Target, a DUF4783 domain-containing protein from Pinibacter: MKLSIIGLLLTVFLVVNRDPKPEVAEMDSIVTALKYGDAGMLSRFFDSRIDIELPDKSDNFSRVQAQMILKDFFTNNVVQDFEIKHKGEKSGSQYCIGILMTKSGKYRTTLFMKQKGDKQLLQEISFQFTE

Starting antibody Fv: VH: QVQLQQSGPEVVKPGASVKMSCKASGYTFTDYAMHWVRQKPGQGLDWIGYIDPEDGDTDYDEKFKGKATLTSDTSTSTAYMELSSLRSEDTAVYYCARQKFGMVFLRILGYWGQGTLVTVSS VL: DIVMTQSPDSLAVSLGERVTMNCKSSQSLFDEETGTIDLAWYQQKPGQSPKLLIYWAELRNSGVPDRFSGSGSGTDFTLTISSVQAEDVAVYYCQQGYSGITFGGGTKLEIK

The site consists mostly of strands, with acidic residues (D51, E53, D59, E124), basic ones (K90, R108, K114) and hydrophobic ones (Y95, I97, F112). Antibody residues are marked heavy or light and numbered sequentially along each chain; unmarked residues are the target's. All structures and binding outcomes here are predictions, with no experiments behind them.

## Variant 1

Is the variant with heavy Y32→W, heavy Y111→L and light E33→R an improvement over the starting design?

Prediction: No, it's a step backward. Heavy Y32 hydrogen-bonds to and rests against D51 and E124, while heavy Y111 only grazes E53 and S58. Light E33 forms a salt bridge with K90, which arginine might repel. The variant has no reliable modelled position, so its contacts are unknown.

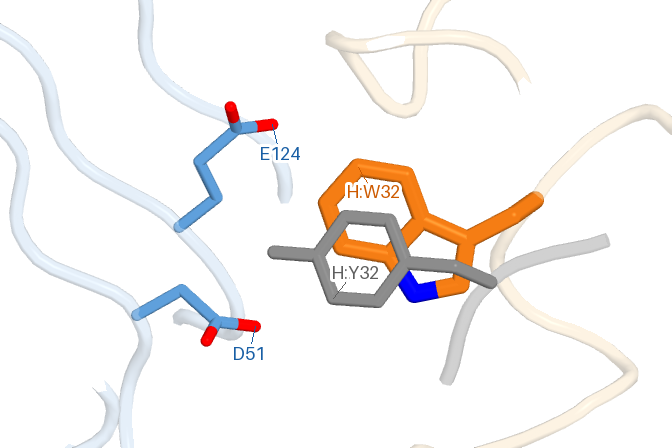
Heavy Y32→W, with the old side chain gray, the new one orange and target D51 and E124 blue. In every panel, a dashed line is a polar contact in that particular model; only those that persist from model to model count as bonds in the text.

## Variant 2

True or false: with heavy G102→D and light S62→M, the antibody no longer binds as well as the running best.

Prediction: True, it binds less well. The backbone of heavy G102 hydrogen-bonds to E124, so aspartate may bring like charges together. Light S62 lightly touches E53, L54, P55 and Q128. Neither new side chain can be placed confidently.

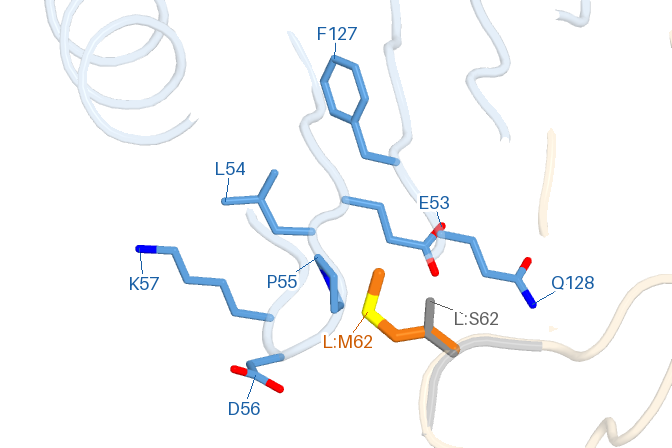
Light S62→M near target E53, L54, P55 and Q128, with the variant laid onto the earlier pose.

## Variant 3

Is binding better after light E33→W, light W56→M and light S62→E, or not?

Prediction: It's worse. The replacements remove the charge that pairs with K90 and the ring that lies against I97, and may put an acid beside E53. With no dependable structure, these remain possible causes.

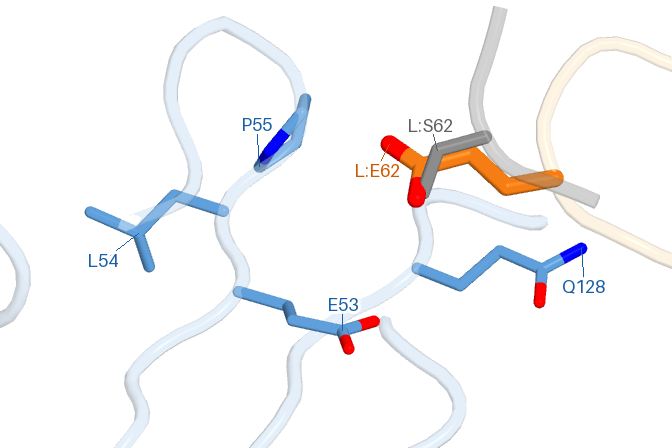
Light S62→E near target E53, L54, P55 and Q128.

## Variant 4

Would you expect heavy Y32→M, heavy F105→I and heavy Y111→H to destabilise the complex?

Prediction: Yes, it is likely destabilised. Methionine lacks the hydroxyl that heavy Y32 offers D51 and E124, and isoleucine may not match the packing of heavy F105 against K90. Heavy Y111 has little contact to lose. The new arrangement is uncertain.

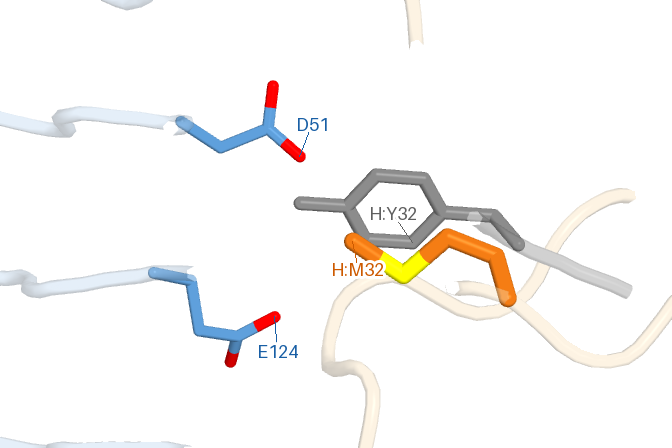
Heavy Y32→M beside target D51 and E124.

## Variant 5

Is the variant with heavy Y32→A, heavy I108→Y and light N61→D predicted to bind more strongly?

Prediction: No, it appears to bind more weakly. Heavy I108 has no steady contact, and light N61 only skims E53 and Q128. No convincing pose emerges, but alanine probably gives up the tyrosine's contacts, and aspartate may repel E53.

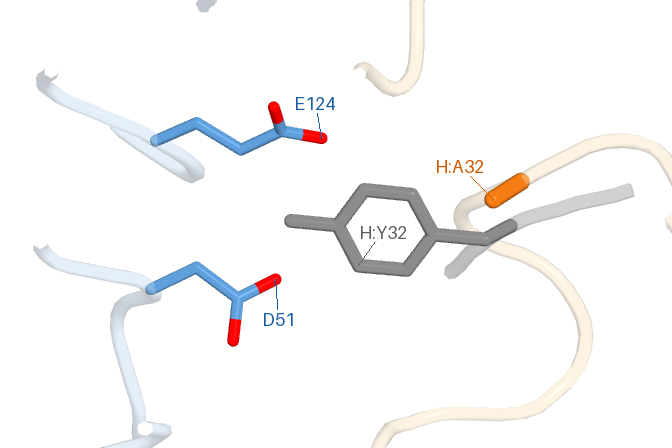
Heavy Y32→A beside target D51 and E124.

## Variant 6

Do heavy G26→R, light Y55→F and light N61→H reduce affinity for the target?

Prediction: No, they raise it greatly. Two glancing contacts become specific: heavy R26 forms a salt bridge with D59, and light H61 hydrogen-bonds to E53. Light F55 trades the tyrosine's hydrogen bond to Q128 for packing.

Elsewhere, heavy D31 settles against Q123, light L59 meets T130, and light G63 bonds to P55, backbone to backbone. Partnering the target's acids plausibly helps, though no replacement is tested alone. This becomes the running best.

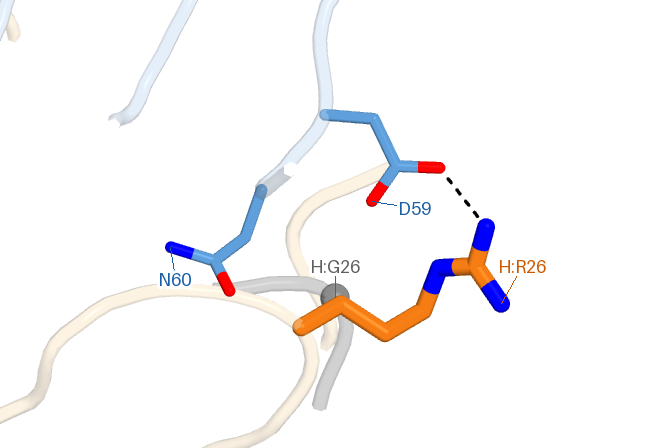
Heavy G26→R beside target D59 and N60.

## Variant 7

Do heavy T30→S, heavy F101→M and heavy Y111→S improve on the running best?

Prediction: No, they set binding back. The hydrogen bonds from the heavy T30 backbone to K114 and from heavy Y111 to S58 disappear, and heavy M101 meets F112 where phenylalanine meets T110. The antibody shifts, with heavy D31 leaving Q123 and moving its salt bridge from K114 to K116. The new contacts apparently do not make up for the old.

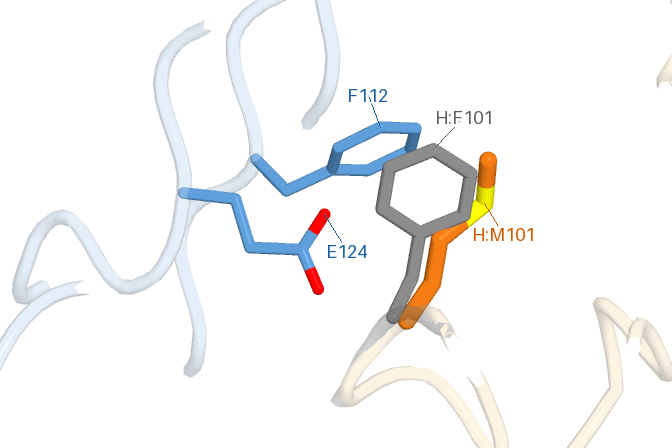
Heavy F101→M near target F112 and E124, with the old binder laid onto the new pose.

## Variant 8

True or false: with heavy R26→K, light G35→N and light F55→L, binding falls below the running best.

Prediction: True, the antibody binds less well. Lysine keeps the charge but loses the D59 salt bridge, perhaps through shorter reach. Light L55 loses its hold on Q128, and light W56 leaves I97. Light N35 gains a backbone hydrogen bond to R108, where glycine merely brushes H86, but this seems insufficient.

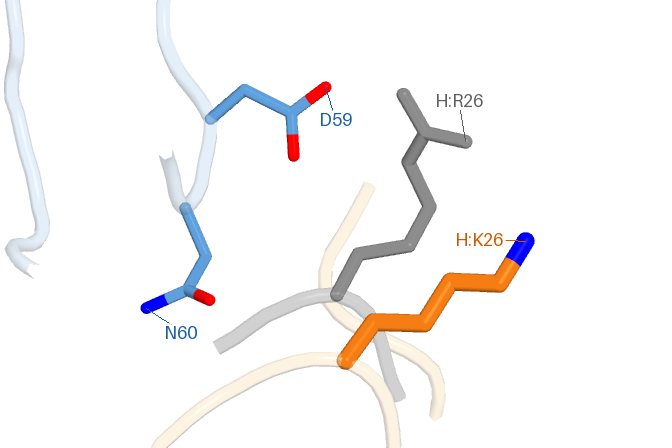
Heavy R26→K near target D59 and N60.

## Variant 9

Is binding better after heavy T28→Y, heavy G102→L and light R60→Q, or not?

Prediction: No, it's worse. Heavy Y28 exchanges faint contacts for hydrogen bonds to S48 and the R49 backbone. Heavy L102 keeps the backbone bond to E124 and adds packing against F112, Q123 and E124, while light position 60 stays marginal. Heavy T30 loses its K114 bond and heavy D31 its Q123 packing, but the contacts do not clearly explain the decline.

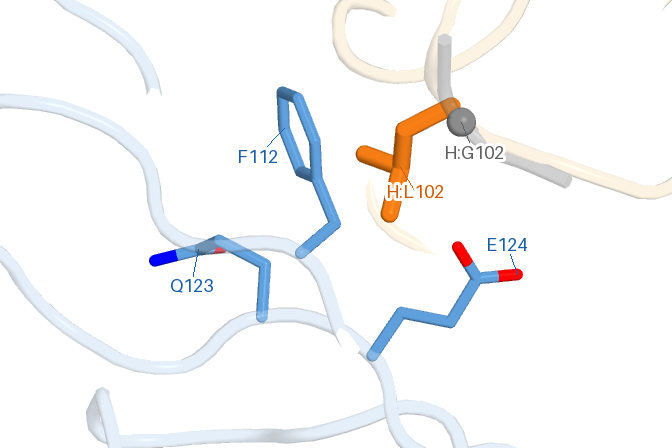
Heavy G102→L beside target F112, Q123 and E124.

## Variant 10

Would you expect heavy Y27→T, heavy Y32→H and heavy M103→F to destabilise the complex?

Prediction: Yes, it is likely less stable. Heavy H32 hydrogen-bonds to D51 and E124 but lacks the tyrosine's packing, and light L59 leaves T130. Heavy F103 adds S93 and Q94 to methionine's contacts with Y95 and F112, while heavy position 27 remains peripheral. The lost packing may outweigh the gain.

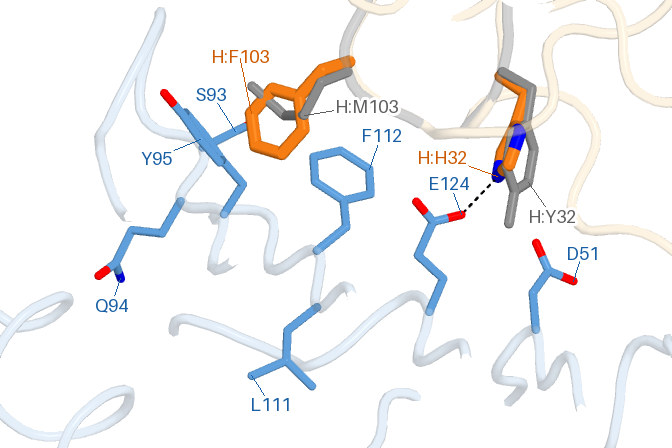
Heavy M103→F and heavy Y32→H with target D51, S93, Q94, Y95, F112 and E124.

## Variant 11

Is the variant with heavy Y32→F, heavy G102→N and light R60→K predicted to bind more strongly?

Prediction: No, it appears to bind far more weakly. Heavy F32 keeps its packing but, lacking a hydroxyl, loses the D51 hydrogen bond. Heavy N102 retains the E124 backbone bond and sets a polar amide against hydrophobic F112. Either change could be costly, as could the lost contacts of heavy T30 with K114, heavy D31 with Q123 and light L59 with T130. Light position 60 still just grazes Q128.

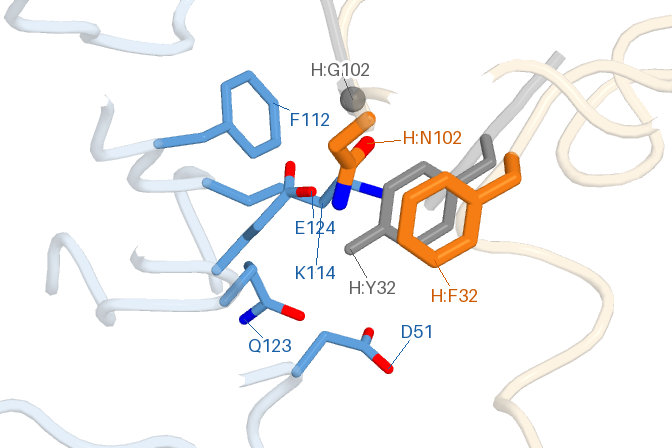
Heavy Y32→F and heavy G102→N with target D51, F112, K114, Q123 and E124.

## Variant 12

Do heavy Q99→N and heavy G102→F reduce affinity?

Prediction: No, they raise it. Heavy F102 preserves the E124 backbone bond and packs against F112, K114 and Q123, surface that glycine cannot cover. Heavy F101 and heavy L106 also reach F112, and heavy D31 hydrogen-bonds to Q123, although heavy T30 loses K114 and light L59 loses T130.

Heavy position 99 has no steady contact before or after, so the ring is the likelier cause, though an effect on loop shape is possible. Both replacements join the running best.

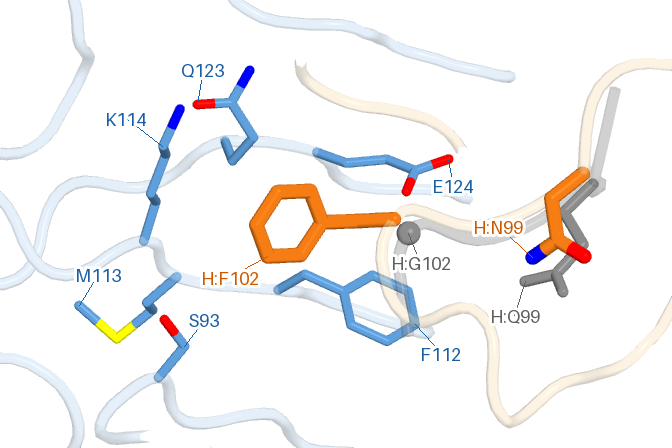
Heavy G102→F and heavy Q99→N with target F112, K114, Q123 and E124.

## Variant 13

Is the variant with heavy E54→Y, heavy F101→D and heavy F105→V an improvement over the running best?

Prediction: No, it's a large step backward. It removes the acid paired with K114, one ring lying against T110 and F112, and another against K90 and Y95. Aspartate probably suits that nonpolar packing poorly, but no trustworthy pose shows the result.

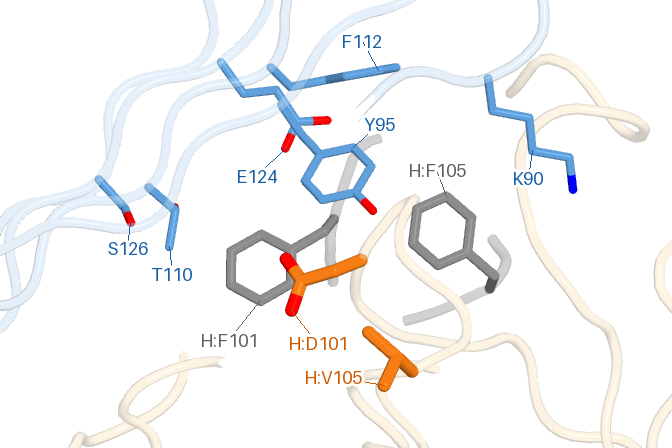
Heavy F101→D and heavy F105→V with target K90, Y95, T110 and F112.

## Variant 14

Is binding better after light I37→D, light D38→S and light Y98→L, or not?

Prediction: Better, yes. None of these positions steadily touches the target before or after, so their own contacts offer no explanation. Heavy M103 gains packing against K90 and Q94, and light T34 against I97, suggesting that the loops settle differently. All three replacements are kept.

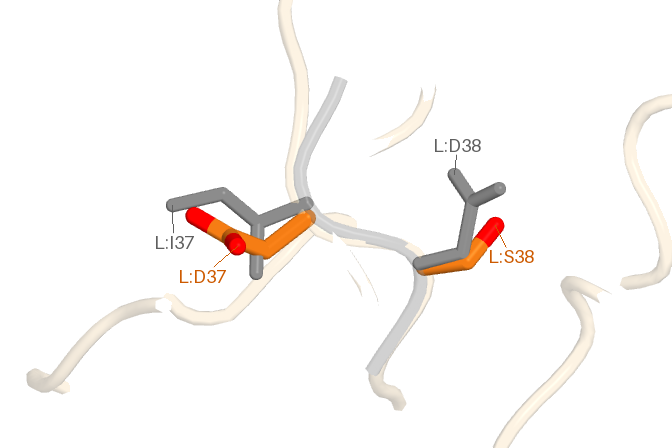
Light I37→D and light D38→S, with no target residue close enough to draw.

## What does this target want from a binder?

The overall best is variant 14, which carries forward variants 6 and 12 and is predicted to bind far better than the start, with a confidently modelled interface.

Its sequence: VH: QVQLQQSGPEVVKPGASVKMSCKASRYTFTDYAMHWVRQKPGQGLDWIGYIDPEDGDTDYDEKFKGKATLTSDTSTSTAYMELSSLRSEDTAVYYCARNKFFMVFLRILGYWGQGTLVTVSS VL: DIVMTQSPDSLAVSLGERVTMNCKSSQSLFDEETGTDSLAWYQQKPGQSPKLLIFWAELRHSGVPDRFSGSGSGTDFTLTISSVQAEDVAVYYCQQGLSGITFGGGTKLEIK

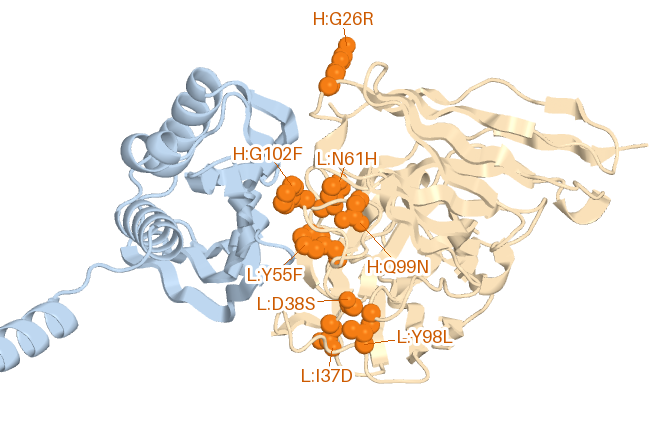
The final complex, with the target pale blue, the binder pale orange and side chains that differ from the start as orange spheres.

The predictions favor a hydrophobic heavy CDR3, with heavy F101, heavy F102, heavy M103, heavy F105 and heavy L106 covering the surface around F112 and Y95. They also favor tyrosine at heavy position 32, which both packs against and hydrogen-bonds to D51 and E124.

Around that core, they favor polar partners: heavy K100 and light H61 for E53, heavy E54 for K114, light E33 for K90 and heavy Y111 for S58. Light F55 and light W56 supply rings for Q128 and I97. Heavy R26 is retained, although its D59 salt bridge is not among the final contacts.

Because the replacements come in groups, individual effects are inferred. The predictions nonetheless discourage replacing heavy Y32, putting acids at heavy positions 101 or 102, shrinking the contacting aromatics and removing the acids that pair with the target's lysines.